The target is a DUF551 domain-containing protein from Devosia sp. MC521. Its binding site combines a helix near the N-terminus, an exposed strand with hydrophobic side chains around it, and a loop near the acidic C-terminus.

Target sequence: MTDLRDIERLVNSADQWEPPTEAELAAAPLLEGWALIKDADDEDDLPVVMGIITGHPIVPDGTIHFGAECFAMDPDWTWIMTMARLYRLGEPIWANPGEVYGNDD

The binder is a 124-residue nanobody (VHH), starting from this sequence: QVQLQESGGGLVQAGGSLRLSCAASGRTEIINFMGWFRQAPGKEREFVAAVDKEDGTPYYADSVKGRFTISRDNAKNTVFLQMNSLKPEDTAVYYCAGIRATKILGVTLLTAYWGKGTQVTVSS

Numbering is sequential along each chain and follows no antibody scheme. At the start, the binder's CDR3 lies along the exposed strand, where its residues 108, 110 and 112 make backbone hydrogen bonds with target Leu36, Lys38 and Ala40. Each step makes substitutions in the parent, the best binder so far. All structures and outcomes here are computed predictions of the interface, not measurements.

Q: Step 1 makes L105R and A112M. Leu105 rests on target Leu4 and hydrogen-bonds through its backbone to target Trp77, while Ala112 pairs with the strand. Would swapping the parent for this variant improve predicted binding?

A: Yes, an improvement, and it becomes the parent. The earlier contacts remain, Arg105 adds a salt bridge to target Glu8, and Met112 reaches target Ile37. Charge pairing, extra hydrophobic burial or both may be responsible.

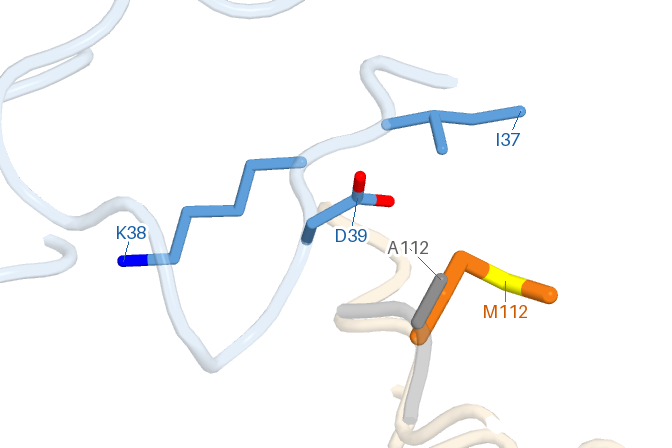
A112M beside target Ile37, Lys38 and Asp39, with the old side chain gray, the new one orange and target residues blue. In every panel, a dashed line is a polar contact in that particular model; the discussion ignores those that don't recur across predictions.

Q: Step 2 makes R105G and L109S. Arg105 holds that salt bridge, and Leu109 sits against target Asp3, Leu36, Ile37 and Lys38. Is predicted binding stronger or weaker?

A: Weaker. The binder shifts, Gly105 only grazes target Leu4 and Trp77, and Ser109 meets just target Thr2. Losing the charge pair and leucine's packing is the likely cost.

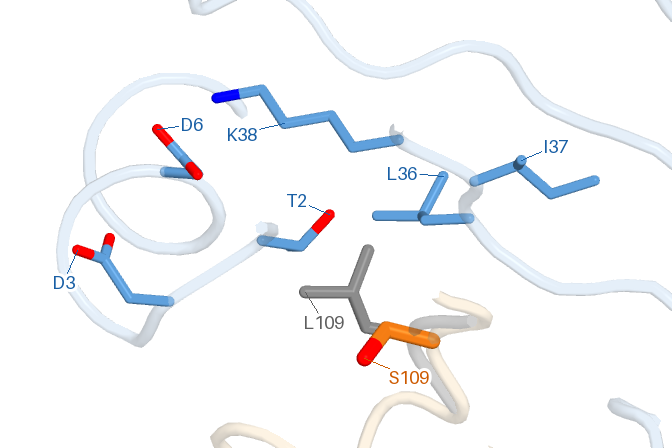
L109S among target Thr2, Asp3, Leu36, Ile37 and Lys38.

Q: Step 3 makes L109G and T111G. Leu109 spans the target's helix and strand, and Thr111 touches target Ala40. Briefly, what is the expected effect on binding?

A: It is greatly impaired, and the binder cannot be placed reliably. Glycines remove side-chain packing and probably loosen the segment that pairs with the target strand.

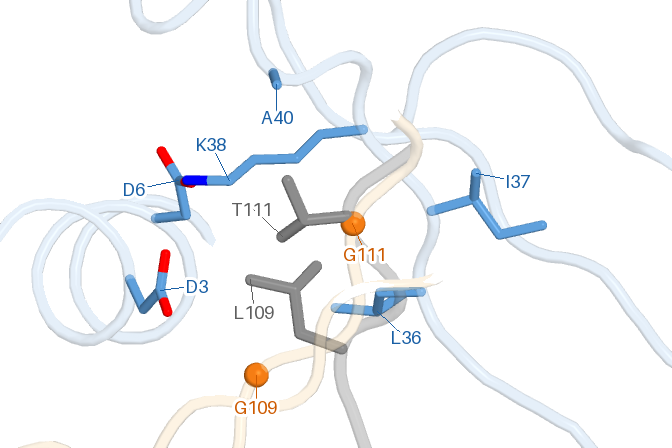
L109G and T111G laid onto the parent's pose, near target Asp3, Leu36 and Ala40.

Q: Step 4 makes E54P and A101K. Glu54 in CDR2 has no lasting target contact, and Ala101 in CDR3 brushes target Val100. Is this variant predicted to improve on the parent?

A: No, a setback. Pro54 stays clear, while Lys101 lies against target Trp94 and Tyr101, hydrogen-bonding to the latter. However, the binder moves, parting Ile104 from target Asp3 and breaking Arg105's bond to target Trp77. These losses may outweigh the gains.

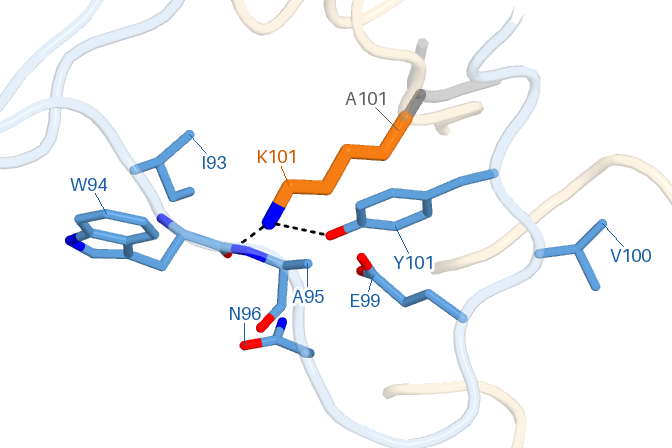
A101K near target Trp94, Val100 and Tyr101.

Q: Step 5 makes D52W, E54N, L109V and L110M. Asp52 and Glu54 have no regular target partners, Leu109 bridges helix and strand, and Leu110 covers target Ala35 and Ile37. Stronger or weaker in the model?

A: Weaker. Both CDR2 positions remain unengaged. Met110 keeps its contacts and adds target Ile93, but Val109 trades leucine's partners for target Ile7. Valine may be too short to fill the same space.

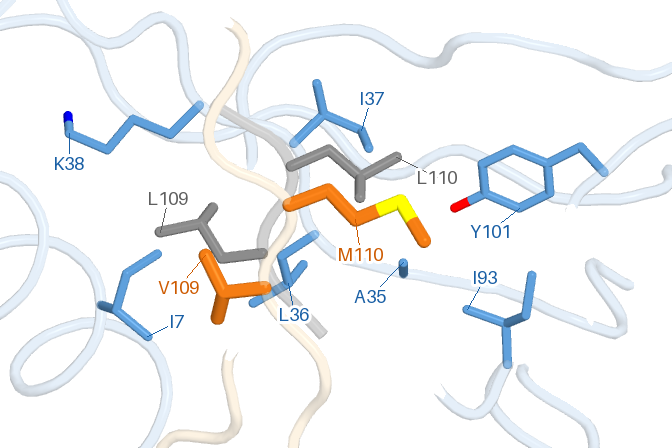
L110M and L109V with target Ile7, Ala35, Ile37 and Ile93.

Q: Step 6 makes R100G and T111F. Arg100 skims target Asp3, and Thr111 rests on target Ala40. In short, what happens to predicted binding?

A: It is severely impaired, with no dependable bound arrangement. Phenylalanine may be too bulky here, or glycine may unsettle CDR3, but there are no reliable contacts to decide between them.

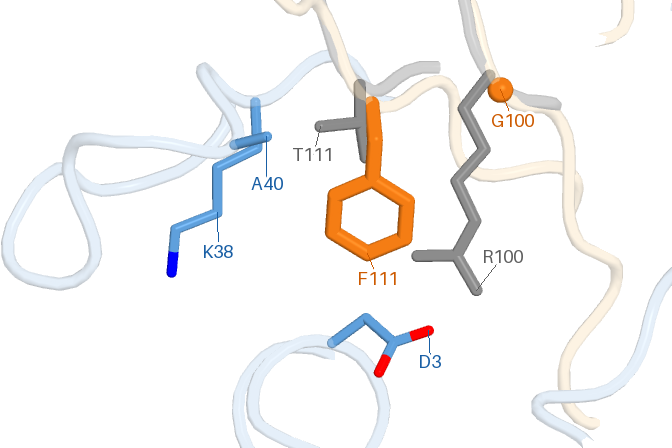
T111F and R100G near target Asp3, Lys38 and Ala40.

Q: Step 7 makes D52E, R100P, T102S and L109S. Asp52 is unengaged, while target Asp3 is grazed by Arg100, hydrogen-bonded by Thr102 and covered by Leu109, which also touches the strand. Would this swap improve modelled binding?

A: No, a large setback. No convincing complex emerges. Proline could distort CDR3, and serine again removes the hydrophobic side chain at 109.

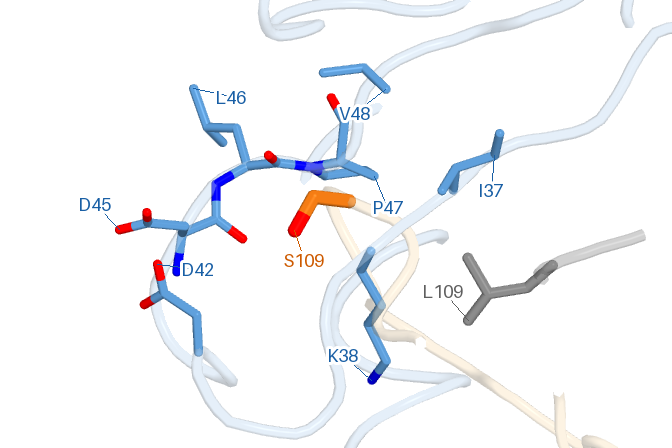
L109S laid onto the parent's pose, with target Ile37, Lys38 and Pro47.

Q: Step 8 makes K103R, T108F, L110W and T111E. Lys103 brushes target Trp94 and Gly102. Thr108 touches target Ala35 and Ile93, Leu110 target Ala35 and Ile37, and Thr111 target Ala40. Should we expect stronger or weaker binding?

A: Far weaker, by prediction. Arg103 stays peripheral, Phe108 reaches target Trp94, Trp110 adds target Met50, Ile93 and Pro97, and Glu111 turns to target Thr2. The binder shifts, and its Ile104, Val107 and Leu109 each lose a helix contact. The large rings may lever CDR3 away from the helix.

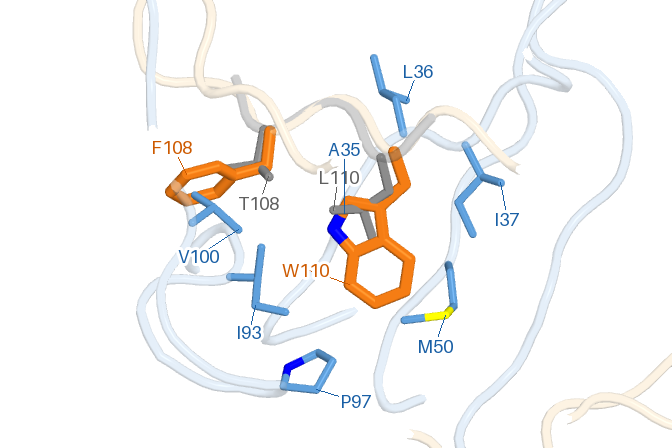
L110W and T108F with target Ala35, Ile37, Met50 and Ile93.

Q: Step 9 makes E54A, K103L and V107I. Glu54 is unengaged, Lys103 is peripheral, and Val107 nestles among target Ile7, Trp34, Leu36 and Trp77. Briefly, what does this do to computed binding?

A: It improves it, giving a new parent. In a shifted pose, Ile107 exchanges target Ile7 for Met73, and Leu103 meets target Pro97. Arg105 settles against target Glu8 but loses its bond to target Trp77, and Ala54 stays clear. Fuller hydrophobic packing plausibly helps, though no substitution is tested alone.

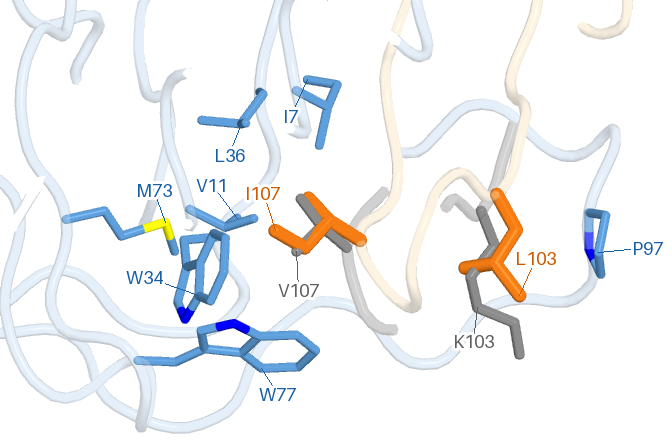
V107I and K103L with target Trp34, Leu36, Met73, Trp77 and Pro97.

Q: Step 10 makes E29Y, N32S and R105L. Glu29 and Asn32 in CDR1 lack consistent target contacts, and Arg105 pairs with target Glu8. Would replacing the parent improve predicted binding?

A: No, it is a lateral change, so the parent stays. The binder moves, Leu105 lies across target Leu4, Ile7 and Glu8, and Leu109 gains target Ile7. Tyr29 only skims target Asp104, and Ser32 finds no partner. Hydrophobic packing seems to compensate for the salt bridge.

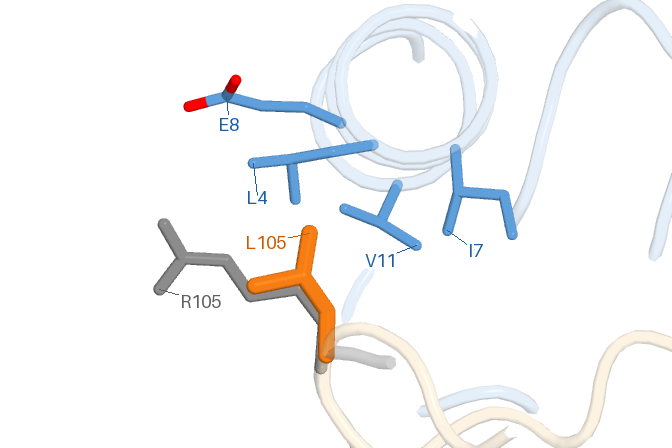
R105L beside target Leu4, Ile7, Glu8 and Val11.

Q: Step 11 makes N32L and T111S. Asn32 is unengaged, and Thr111 leans on target Ala40. Which word fits the modelled binding, stronger or weaker?

A: Weaker, by a wide margin. Leu32 gains nothing, and Ser111 merely brushes target Asp3, Lys38 and Ala40. As the binder shifts, Leu109 leaves target Ile37 and Arg105 packs against target Trp77 instead of Glu8. Threonine's methyl group and preference for strands may steady CDR3, although Leu32 could share the blame.

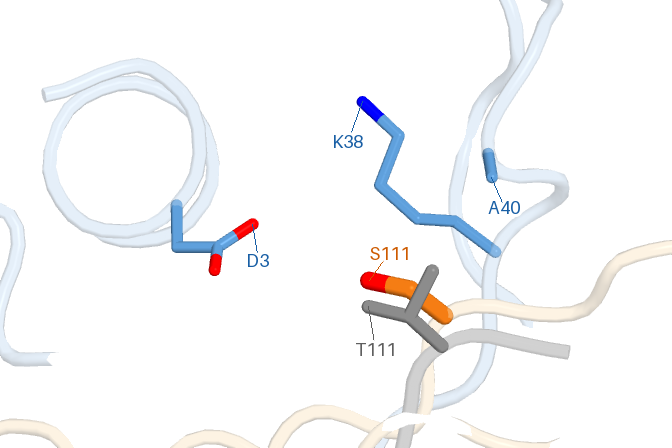
T111S near target Asp3, Lys38 and Ala40.

Q: Step 12 makes F33V, Y59F and L109F. Phe33 and Tyr59 have no persistent target contact in the parent, while Leu109 spans helix and strand. In brief, what is the predicted effect on binding?

A: It is impaired. Val33 and Phe59 stay clear. Phe109 gains target Asp6 and Ile7 but gives up target Ile37 and Lys38, suggesting that the ring favors the helix at the strand's expense.

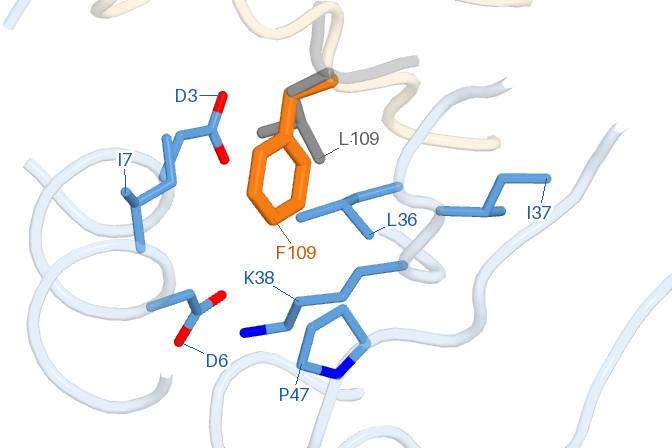
L109F among target Asp3, Asp6, Ile7, Leu36, Ile37 and Lys38.

Q: Step 13 makes I31L and N32S, at CDR1 positions that do not regularly touch the target. Is this variant expected to improve on the parent?

A: No, it is a lateral change, and the parent is kept. Neither new residue engages the target, which probably explains the similar result.

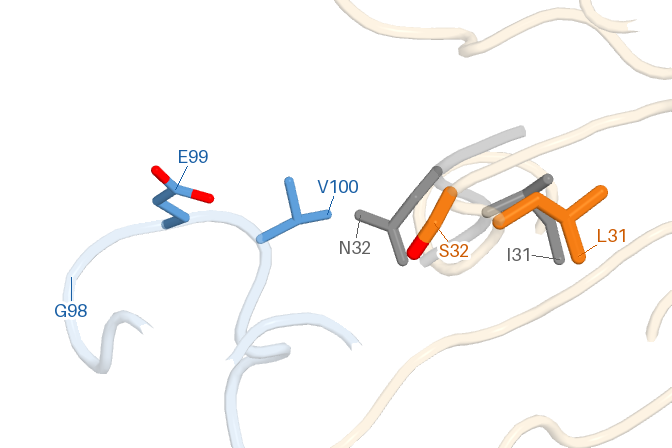
N32S and I31L with target Gly98, Glu99 and Val100.

Q: Step 14 makes N32D and I107K. Asn32 is unengaged, and Ile107 occupies the pocket formed by target Trp34, Leu36, Met73 and Trp77. Is computed binding stronger or weaker?

A: Much weaker, with no trustworthy placement of the binder. Burying a charged lysine in a hydrophobic pocket is the likeliest problem, though Asp32 may contribute.

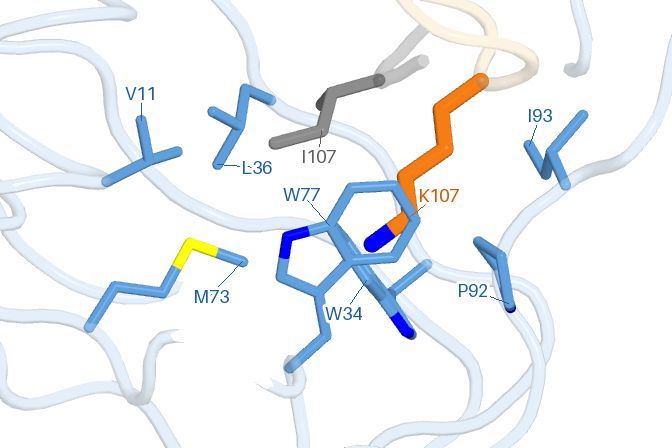
I107K laid onto the parent's pose, among target Trp34, Leu36, Met73 and Trp77.

Q: Step 15 makes T108V, L109N and L110F. The old residues run along target Ala35 to Lys38, with Leu109 also touching target Asp3. Briefly, how does modelled binding respond?

A: It is badly impaired. The backbone pairing survives, Val108 adds target Ile93 and Phe110 adds target Met50. Yet Asn109 touches only target Thr2, and Ile107 loses target Met73. Once more, a polar residue seems a poor replacement for Leu109.

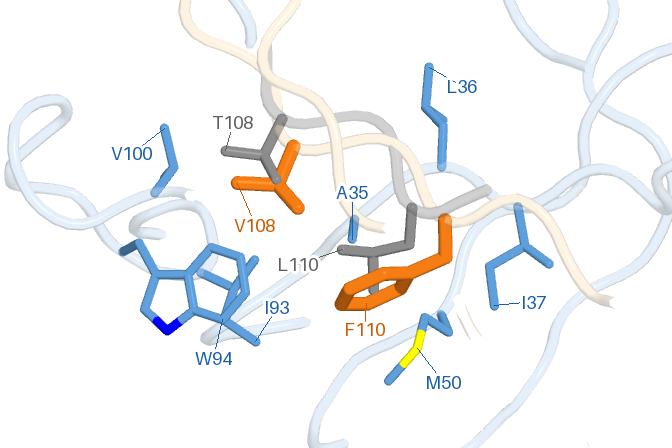
L110F and T108V with target Ala35, Ile37, Met50 and Ile93.

Q: Step 16 makes N32D, F33E and I107V. Asn32 and Phe33 lack stable target partners, and Ile107 fills the hydrophobic pocket. Would adopting this variant improve predicted binding?

A: No, a setback. Val107 regains target Ile7 but no longer reaches target Met73, and Asp32 and Glu33 find no partners. A less filled pocket, or added negative charge facing an acidic target, could explain it.

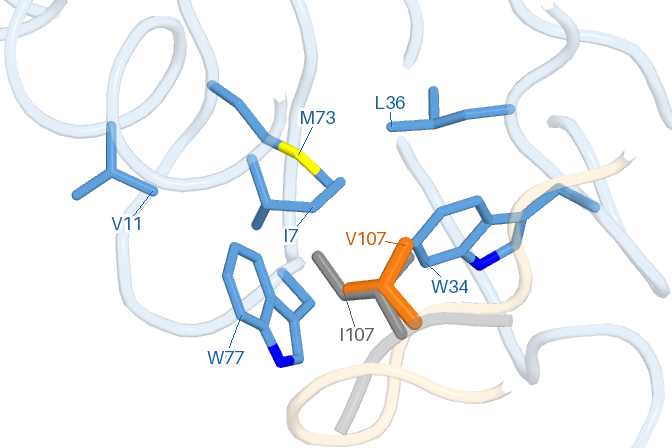
I107V among target Ile7, Trp34, Leu36, Met73 and Trp77.

Q: Step 17 makes N32S, D52N, D55G and R105L. Asn32, Asp52 and Asp55 make no lasting target contacts, and Arg105 forms its salt bridge with target Glu8. Stronger or weaker in the prediction?

A: Stronger, and this becomes the parent. Leu105 covers target Leu4, Ile7 and Glu8, Ser32 hydrogen-bonds to the backbone of target Val100, and Asn52 grazes target Glu99 and Val100. Gly55 stays clear. Target Tyr101 gains packing from binder Leu103 and a hydrogen bond from binder Thr108. Since N32S and R105L bring no net gain alongside E29Y in step 10, removing two negative charges may be what lets the target's acidic loop approach.

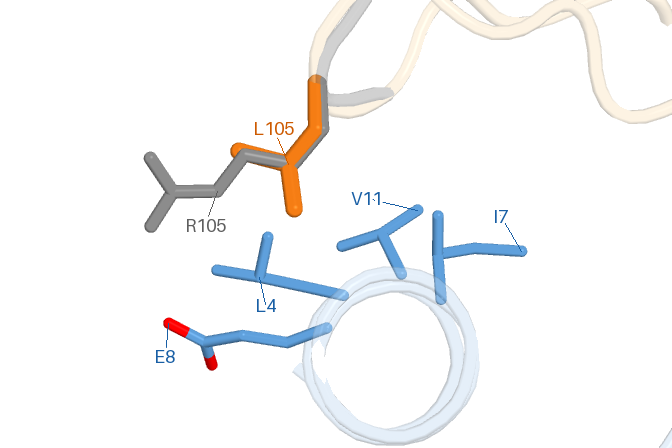
R105L with target Leu4, Ile7, Glu8 and Val11.

Q: Step 18 makes R27Y, A101L and I107L. Arg27 is unengaged, Ala101 rests on target Tyr101 and shares a backbone hydrogen bond with target Gly102, and Ile107 fills the pocket. In short, what happens to expected binding?

A: It is greatly impaired. Tyr27 and Leu101 find no consistent partners, Leu107 loses target Leu36, and binder Leu103 and Thr108 let go of target Tyr101. Bulk at 101 may displace the target loop, while leucine may fit the pocket less well than isoleucine.

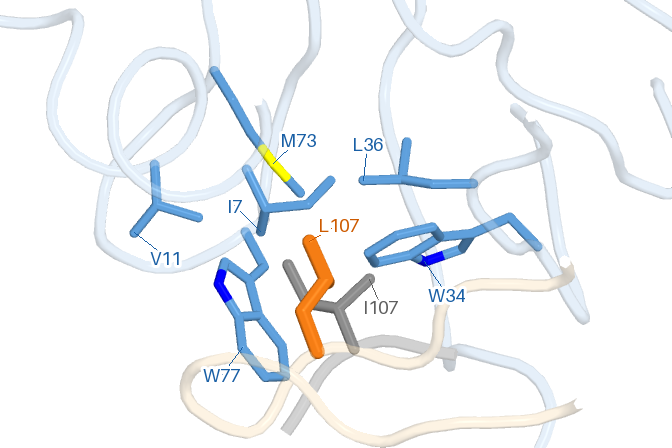
I107L among target Trp34, Leu36, Met73 and Trp77.

The best design comes from step 17 and is predicted to bind far better than the start, with a confidently modelled interface. It carries N32S, D52N, E54A, D55G, K103L, V107I and A112M, with position 105 back to leucine.

Final sequence: QVQLQESGGGLVQAGGSLRLSCAASGRTEIISFMGWFRQAPGKEREFVAAVNKAGGTPYYADSVKGRFTISRDNAKNTVFLQMNSLKPEDTAVYYCAGIRATLILGITLLTMYWGKGTQVTVSS

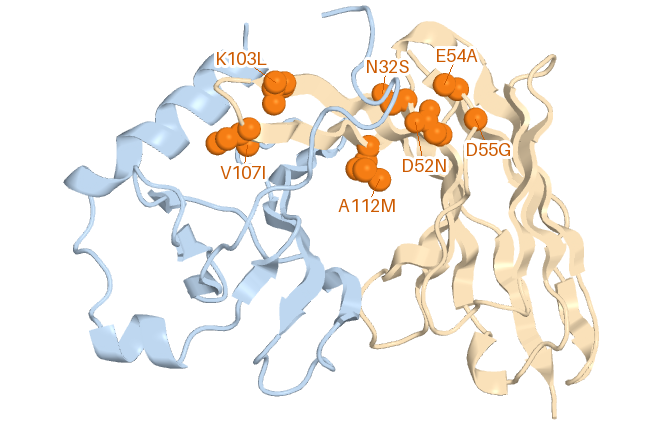
The final complex, with the target pale blue, the binder pale orange and side chains that differ from the start as orange spheres.

The predictions favor a CDR3 that pairs its backbone with the target strand and packs closely on both sides, although substitutions always come in groups, so individual preferences are inferred. The binder's core is Thr108, Leu109, Leu110, Thr111 and Met112, with Ile107 in the pocket formed by target Trp34, Leu36, Met73 and Trp77. Binder Ile104 and Leu105 cover the helix, where arginine at 105 can also serve by pairing with target Glu8. The target's C-terminal loop appears to suit the binder's small Ala101, hydrophobic Leu103 and hydrogen-bonding Ser32, along with a less acidic CDR2. Framework Phe37, Phe47 and Trp114 add contacts with target Phe66, Ile64 and Asp39, respectively.

In the binder, the predictions argue against charge at 107, smaller, polar or aromatic replacements for Leu109, replacing Thr111, extra bulk at 101, 108 or 110, and added acidic residues in CDR1.